Biochemist: The target is a DUF2877 domain-containing protein from Bacillales, with this sequence: MIQAKSGDVGFIQAIEISKFNGIIHSIFDKTVNIQCLETGDLYSLACNKLDNGPNSIVIEINSFKEIDIEVNDRIFVENKVLSIKNKLAITIEYAEKWECSLPNYPVNDERLIVNLAIMKGHIEKHGKCGGMKKNLQAKSPFEVEMAKMLEERSHSLCCSLVNNRVNDALQHAISLIGLGPGLTPSGDDFLTGLLTTFNMPDCPCQSYKGFCEQVVMSAKLLTNDISFMTLRKASLGKVRESIVCLINSAVNGREKELISALDNVLKIGSSSGTDIALGLVSGLETNIKMKNMLY

The starting minibinder is: GKAVEKLKQLKEEVLEQLKLITEENVRDYEEDDGKDRAAVPVARLRQFQKRTREGLIEYFDLRIKRLKERIARGEV

Predicted starting complex, target first:
């Protein structure tokens, strides 16, 4: 019996009332994705080193590498215990509940403006290449041209949003979905960061929640299930704890706290954390520009 | 002109590099004894390839079109 350390309040509640039935969707070294049979939504089991996240529970295990679970193994719940076939049992009895809560967009955005400049400089210096961030030492024409295309499309997207050209913005966002080198779609990660900022309470871009919905509806057939569900959650303001901490630090934090939170995001995957962070920067800049135009 | 042909050549080189990267990744995945529970099946790798290939074709075709228009206007 493995103990859950913490978990998303909604997932814990579903387990507490025995309203969860699922199958193993995909297995990684540090996470396992579970598809809910009732809704089709993805849920996660995360190893003890990972942060909290939407539809996720963090369990006291270091890795799934040596656990004998397989894709399509059945998942059921009885008496506050989540079981994967007869192979793994997880109790939530003492799990700390976590809820994703984005900070309010600030009434006075002077600190945010200063902190965005710090973020941009730090991402340029310490961000990971291979996705949205240009590698000035790149020798491969593919890497160079891929980065140029991603930059052009993300720039066009952000310009369209600032000019309130929502239909053009939607087409540019769709053009980013599923795009990126290798198995990590950098376009999706950028959009995850961007859409999250339109869900901050009281943000200037609140009118773009309809745009977020349209992007997610378009993404369903253009990218993989995992990335689609991440985009869907982000479009509702639901993201990992490390991303919440970064946004809070950008709004409220001093430089040392901000850099620490940013480094935690930049560690995500190869270039995924960098791509998300660039999307966050672009989204926060869009909010700042929209606020100025409203007055 | 010569500039248009260079851009077309770059397009073909980039698309060929994408194809080679994908074929190498597919071979490595199918041959990997460490296999395990890798969560990204080959079909999804090929889906990413298709989407990225379509994006690059569109991107280069637009750049070629714009270059031809600039030449026709005498800007290059």
């Amino acid at each position: 019996m493995i103990q859950a350390k913490s978990g998303d309040v909604g997932f814990i509640q579903a387990i507490e009332i025995s309203k969860f039935n699922g199958i193993i969707h995909s297995i990684f070294d540090k996470t396992v994705n579970i598809q809910c049979l009732e809704t089709g939504d993805l849920y996660s089991l995360a190893c003890n080193k990972l942060d909290n996240g939407p539809n996720s529970i963090v369990i006291e295990i270091n890795s799934f590498k040596e656990i004998d679970i397989e894709v399509n193994d059945r998942i059921f719940v009885e008496n506050k215990v989540l079981s994967i076939k007869n192979k793994l049992a997880i109790t939530i009895e003492y799990a700390e509940k976590w809820e994703c809560s984005l900070p309010n967009y600030p009434v006075n955005d002077e600190r945010l403006i200063v902190n965005l400049a710090i973020m941009k400089g730090h991402i340029e210096k310490h961000g990971k290449c291979g996705g949205m961030k240009k590698n000035l030492q790149a020798k491969s024409p593919f890497e160079v041209e891929m980065a140029k295309m991603l930059e052009e499309r993300s720039h066009s997207l952000c310009c369209s949003l600032v000019n309130n050209r929502v239909n053009d913005a939607l087409q540019h966002a769709i053009s980013l979905i599923g795009l990126g080198p290798g198995l990590t779609p950098s376009g999706d990660d950028f959009l995850t960061g961007l859409l999250t900022t339109f869900n901050m309470p009281d943000c200037p871009c609140q009118s773009y929640k309809g745009f977020c919905e349209q992007v997610v509806m378009s993404a369903k057939l253009l990218t993989n299930d995992i990335s689609f569900m991440t985009l869907r959650k982000a479009s509702l303001g639901k993201v990992r704890e490390s991303i919440v901490c970064l946004i809070n630090s950008a709004v409220n934090g001093r430089e040392k706290e901000l850099i620490s939170a940013l480094d935690n995001v930049l560690k995500i995957g190869s270039s995924s954390g960098t791509d998300i962070a660039l999307g966050l920067v672009s989204g926060l800049e869009t909010n700042i520009k929209m606020k100025n135009m409203l007055y | 002109g010569k500039a248009v042909e260079k851009l077309k050549q770059l397009k073909e080189e980039v698309l060929e590099q994408l194809k080679l990267i994908t074929e190498e990744n597919v071979r490595d995945y199918e041959e990997d004894d460490g296999k395990d529970r890798a969560a990204v099946p080959v079909a999804r790798l090929r889906q990413f390839q298709k989407r990225t290939r379509e994006g690059l074709i569109e991107y280069f075709d637009l750049r070629i079109k714009r270059l031809k228009e600039r030449i026709a206007r005498g800007e290059v």

Structural biologist: All the structures and binding outcomes here are computed predictions, not measurements.

Biochemist: The first trial is A39R. The binder's Ala39, in its second helix, rests against the target's Phe28. What does arginine do there?

Structural biologist: The modelled interface stays about the same. Arg39 contacts the target's Ile27 instead, and their backbones form a hydrogen bond. The binder's Thr52 also gains a hydrogen bond to the backbone of target Gly178. These gains may simply offset the lost contact. The starting design remains the parent sequence, the best so far and the one to which each mutation is applied.

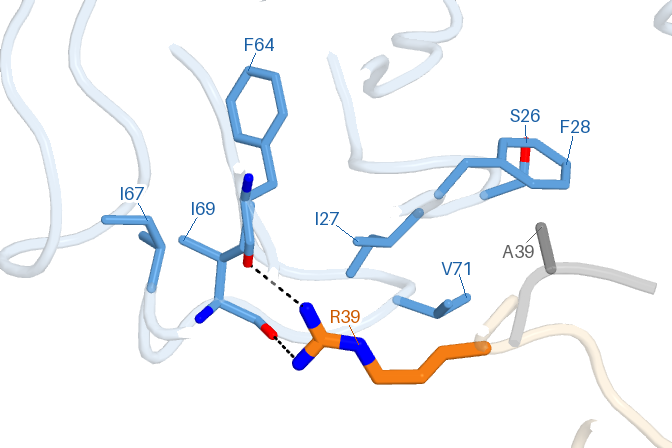
A39R near target Ile27 and Phe28, with the old side chain in gray, the new one in orange and target residues in blue. Each close-up shows one of several predicted models, with close polar atoms joined by dashes; a bond that most other predictions lack is treated as absent in the text.

Biochemist: And A39E, which replaces the same alanine beside target Phe28 with an acid?

Structural biologist: Again there is no real change. Glu39 lies against the target's Val71, while the binder's Ala38 takes over the Phe28 contact. Since either charge is tolerated, this position probably contributes little electrostatically. Alanine stays.

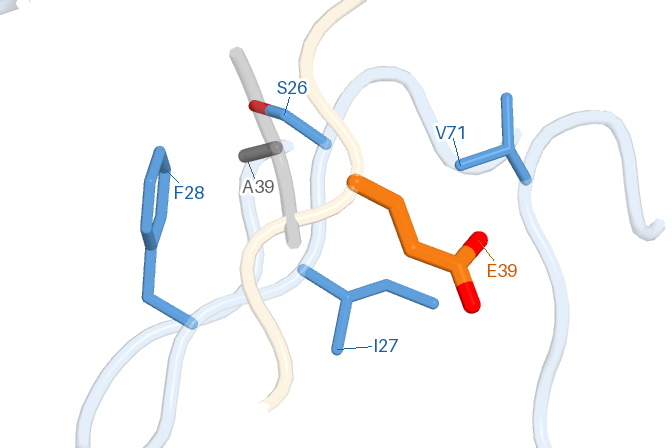
A39E with target Ser26, Ile27, Phe28 and Val71.

Biochemist: The binder's Glu58, also in the second helix, forms a salt bridge with target Arg153. What happens with E58D?

Structural biologist: The modelled interface holds steady. Aspartate keeps the charge but is one methylene shorter, and it only grazes Arg153. The salt bridge seems to be worth little, as is common for ion pairs exposed to water. The parent sequence keeps glutamate.

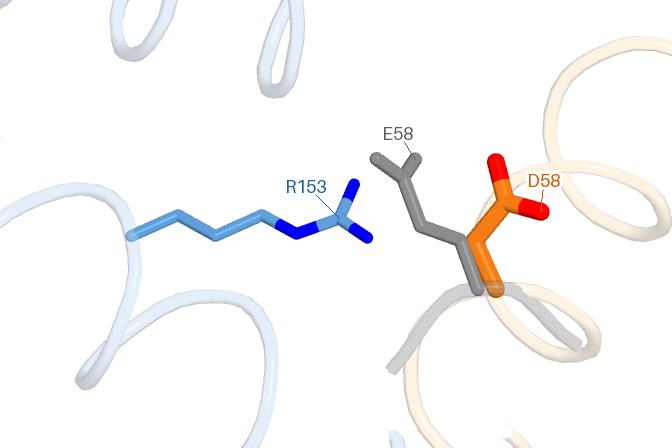
E58D beside target Arg153.

Biochemist: Next is R51Q. From the second helix, Arg51 hydrogen-bonds to the backbones of target Ile174 and Ile177 and touches Gly178 and Leu222.

Structural biologist: That comes out about level with the parent sequence, so it is not kept. Gln51 still touches Gly178 and Leu222 but loses the hydrogen bonds. Elsewhere, binder Tyr29 and Pro41 replace Val40 against target Leu183, and binder Leu45 meets target Gly182. That repacking may compensate, so arginine's bonds could still have value.

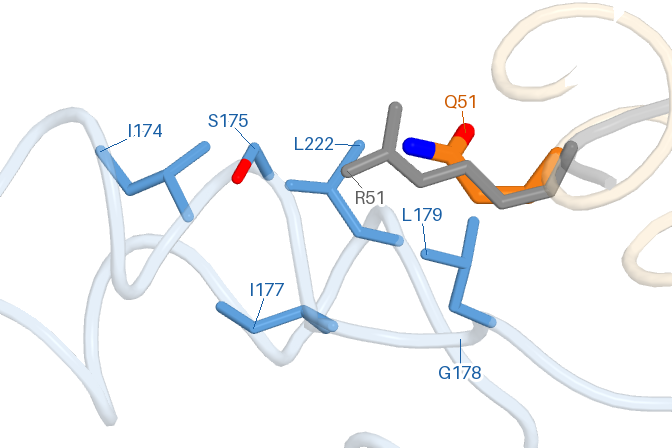
R51Q with target Ile174, Ile177, Gly178 and Leu222.

Biochemist: What about D33L? Asp33, in the binder's first helix, has no consistent contact with the target.

Structural biologist: The modelled interface improves, and D33L enters the parent sequence. Leu33 only brushes target Ile27, which hardly explains the result. Around it, binder Tyr29 replaces Val40 against target Leu183, binder Pro41 meets target Phe28, and binder Arg37 gains a hydrogen bond to the backbone of target Ile69. Exchanging a charge for a nonpolar group may help this part of the binder settle against a hydrophobic patch.

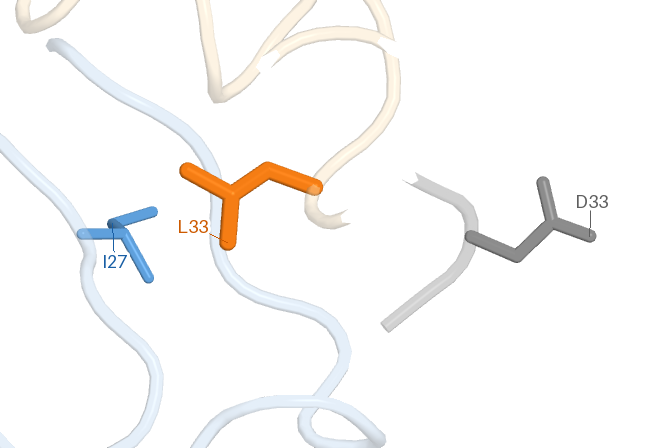
D33L near target Ile27, with the previous binder superimposed on the new pose.

Biochemist: In that background, the second helix's Arg44 hydrogen-bonds to the backbone of target Leu183 and lies against Asn224 and Ile226. How does R44I fare?

Structural biologist: It improves the modelled interface and is carried forward. Ile44 gives up the hydrogen bond but nestles among Leu183, Asn224 and Ile226, and binder Arg51 adds a contact with target Leu179. A site flanked by leucine and isoleucine probably suits a compact hydrophobic side chain better than a long, charged one that is costly to take out of water.

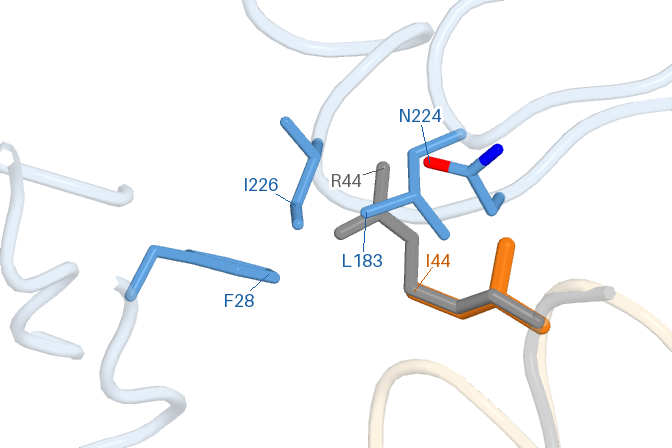
R44I with target Phe28, Leu183, Asn224 and Ile226.

Biochemist: The binder's Tyr29, in the first helix, now touches target Phe28 and Leu183. What does Y29R do?

Structural biologist: It makes little difference, and tyrosine stays. Arg29 keeps the Leu183 contact but not the one with Phe28, while binder Arg51 regains target Leu222. Arginine's aliphatic stem may stand in for part of the ring.

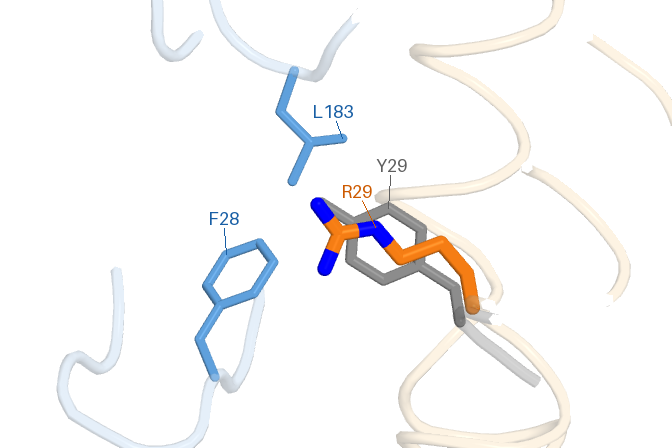
Y29R beside target Phe28 and Leu183.

Biochemist: L45V shortens a second-helix side chain that sits against target Gly182. What follows?

Structural biologist: The modelled interface is essentially unchanged. Val45 makes no lasting contact with the target, and binder Tyr29 loses target Phe28, which suggests that neither contact is critical. The parent sequence retains leucine.

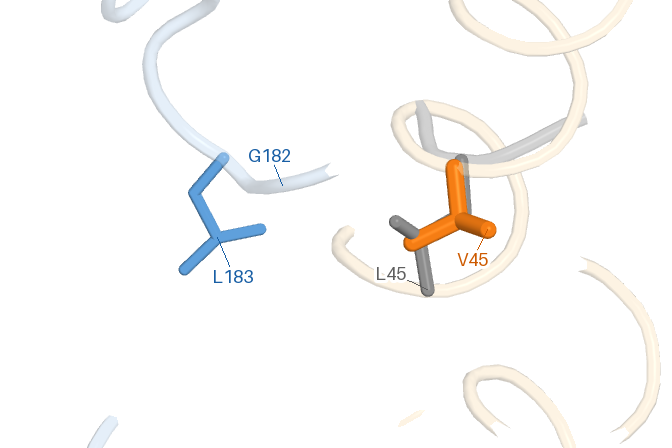
L45V near target Gly182 and Leu183.

Biochemist: Then Q17E, in the first helix. Gln17 hydrogen-bonds to target Ser140 and the backbone of Phe142, and leans on Pro141 and Phe142.

Structural biologist: The result is much the same as for the parent sequence, which keeps glutamine. Glu17 preserves those hydrogen bonds and lies against Ser140 and Phe142, while binder Tyr29 again loses target Phe28. Glutamate has a similar shape and also accepts hydrogen bonds, which likely makes it an adequate substitute.

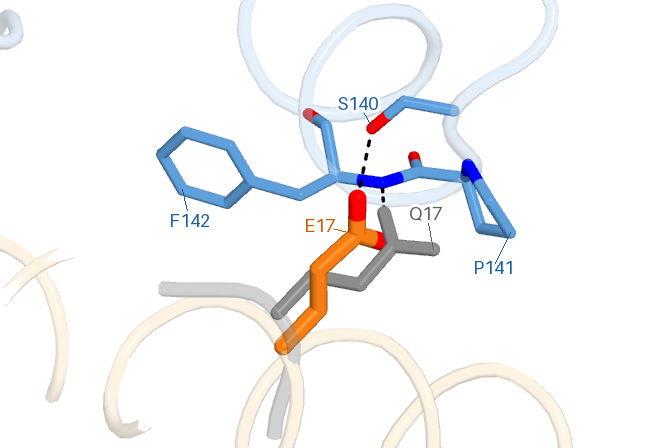
Q17E with target Ser140, Pro141 and Phe142.

Biochemist: One turn along that helix, the binder's Ile21 also touches target Phe142. What is the outcome for I21P?

Structural biologist: The modelled interface deteriorates, so the mutation is dropped. Pro21 has no stable target contact. Binder Tyr29 loses target Phe28, and binder Thr52 loses a hydrogen bond to the backbone of target Gly180. Proline lacks the amide hydrogen a helix needs, so it may distort the helix as well as remove hydrophobic packing. This trial cannot separate those effects.

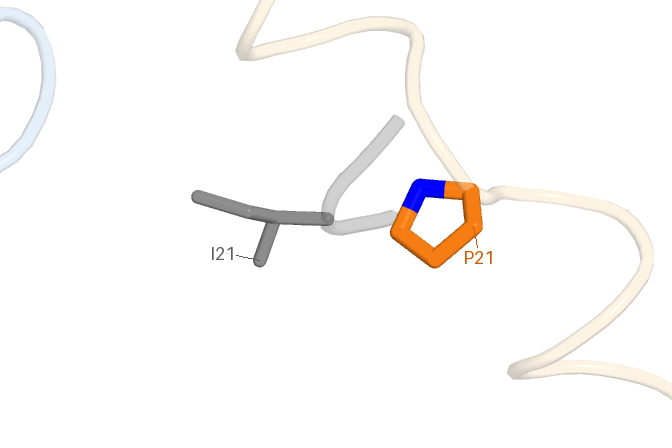
I21P, with the previous binder superimposed on the new pose.

Biochemist: Phe48, in the binder's second helix, lies against the target loop residues Gly180, Pro181 and Pro185. What about F48N?

Structural biologist: Here the modelled interface improves, and F48N joins the parent sequence. Asn48 keeps the Pro185 contact and hydrogen-bonds to the backbones of target Gly182 and Leu183, as well as to Asn224. Target Pro181 now touches binder Ile21 and forms a backbone hydrogen bond with binder Asn25. Binder Gln47 reaches target Asn224, although binder Tyr59 loses target Lys148.

A glycine-rich loop exposes backbone groups that an amide can pair with and a phenyl ring cannot. That probably underlies the gain, and the smaller side chain may also let its neighbours approach.

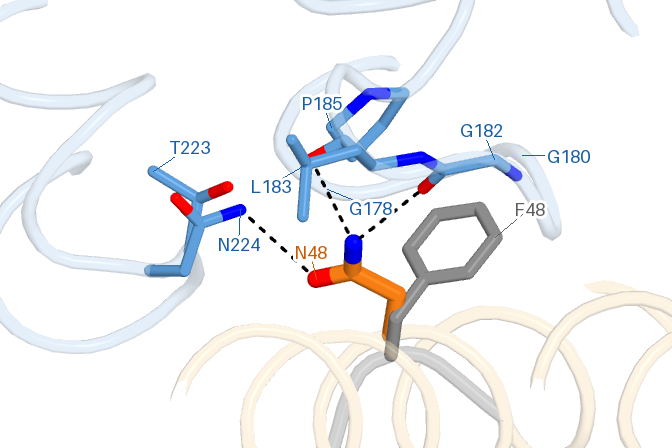
F48N with target Gly180, Gly182, Leu183, Pro185 and Asn224.

Biochemist: Back in the first helix, Val14 contacts target Pro141, Phe142 and Glu145. How does V14R compare?

Structural biologist: The modelled interface neither improves nor deteriorates appreciably, so valine stays. Arg14 keeps those contacts and adds a salt bridge to Glu145. Binder Leu18, Val40 and Tyr59 gain contacts with target Pro181, His25 and Glu145, respectively. However, binder Leu10 and Glu13 lose theirs with target Glu145 and Pro141, and binder Gln17 loses its hydrogen bond to target Ser140. The gains and losses appear to cancel.

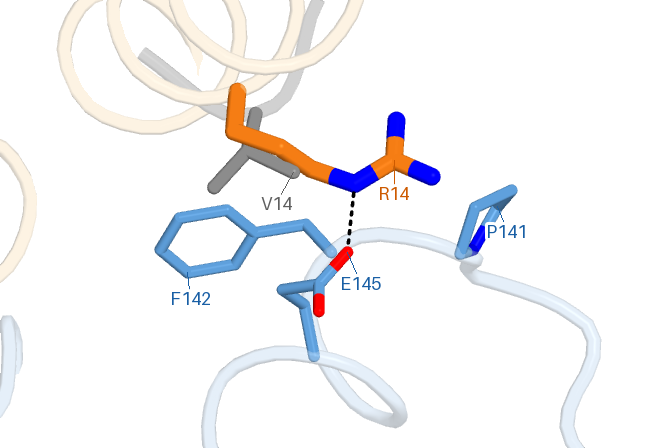
V14R with target Pro141, Phe142 and Glu145.

Biochemist: L45P returns to the second-helix leucine that touches target Gly182. What is predicted?

Structural biologist: With this mutation the modelled interface deteriorates, and leucine is retained. Pro45 makes no persistent target contact. Binder Asn48 picks up target Pro181 but loses its hydrogen bond to the Leu183 backbone, and binder Tyr29 and Val40 come away from target Leu183 and Ser26, respectively. Valine lost the Gly182 contact without penalty, though before F48N was present, so the likelier cause is proline disturbing the helix that positions Asn48.

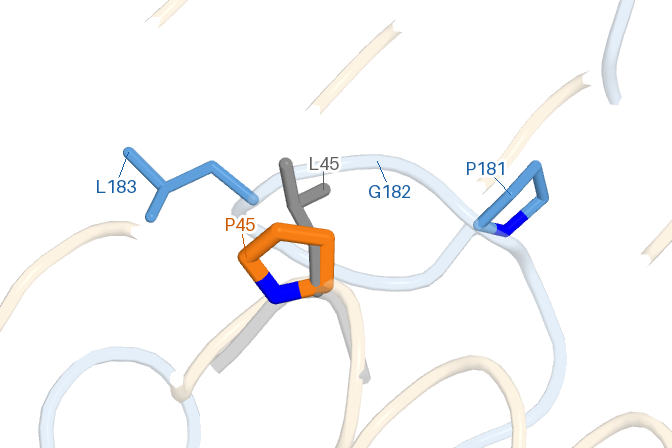
L45P near target Pro181, Gly182 and Leu183.

Biochemist: D32K reverses a charge in the first helix, where Asp32 just skims target Asp29 and Lys65. Does that register?

Structural biologist: The modelled interface is about as it was, and the parent sequence stands. Lys32 has the same marginal contact with both residues. With an acid and a base nearby and neither closely engaged, there is probably little reason to prefer either charge.

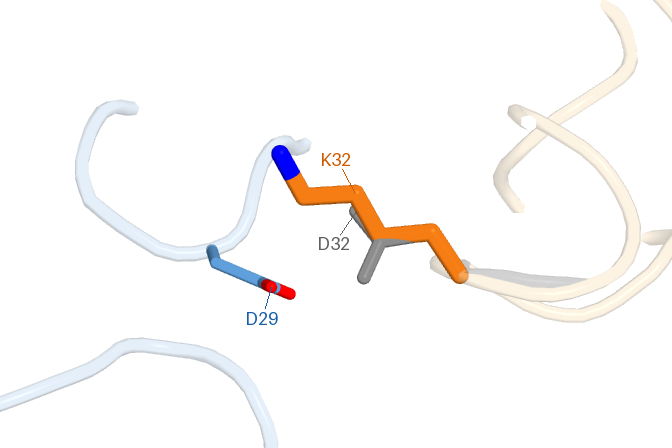
D32K near target Asp29.

Biochemist: And Q17S, at the first-helix glutamine that hydrogen-bonds to target Ser140 and the Phe142 backbone while touching Pro141 and Phe142?

Structural biologist: There is no appreciable change, so glutamine remains. Ser17 touches only Phe142 and makes neither hydrogen bond. Since glutamate keeps those bonds and serine loses them with the same outcome, they seem to add little.

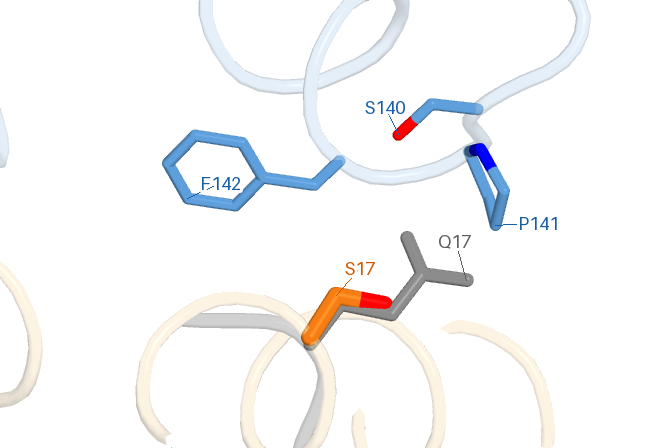
Q17S with target Ser140, Pro141 and Phe142.

Biochemist: Which design comes out best overall?

Structural biologist: The one carrying D33L/R44I/F48N, whose modelled interface is greatly improved over the start and is predicted with confidence. Its sequence is: GKAVEKLKQLKEEVLEQLKLITEENVRDYEEDLGKDRAAVPVAILRQNQKRTREGLIEYFDLRIKRLKERIARGEV

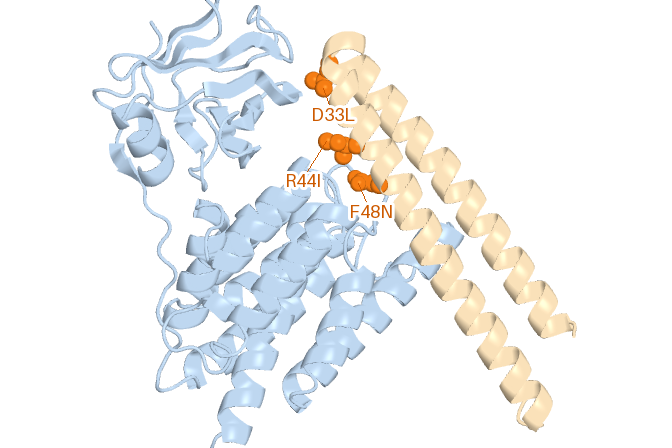
The final complex, with the target in pale blue, the binder in pale orange and the side chains of D33L/R44I/F48N as orange spheres.

Biochemist: So what does this target want from a binder?

Structural biologist: The predictions favor a helical binder that offers polar groups to the target's exposed loop backbone and hydrophobic groups to the patches beside it. The clearest preferences are a small amide at binder position 48, bonding to target Gly182, Leu183 and Asn224, and a compact hydrophobic residue at 44, between target Leu183 and Ile226. At 33, leucine is favored over aspartate, and in the final model it touches target Phe28.

The final model also covers target Phe142 with the binder's nonpolar Val14, Leu18, Ile21 and Leu56, while binder Arg37, Arg51 and Thr52 hydrogen-bond to the target backbone. Their individual worth is less certain: most go unmutated, and positions 14 and 51 each tolerate a substitution.

Binder positions 17, 29, 32, 39 and 58 accept the replacements tried, and neither adding a salt bridge at 14 nor losing one at 58 shifts predicted binding much. What the predictions disfavor is proline at helical positions 21 and 45, the original charged residues at 33 and 44, and a bulky phenyl ring at 48, where the target's loop offers hydrogen bonds.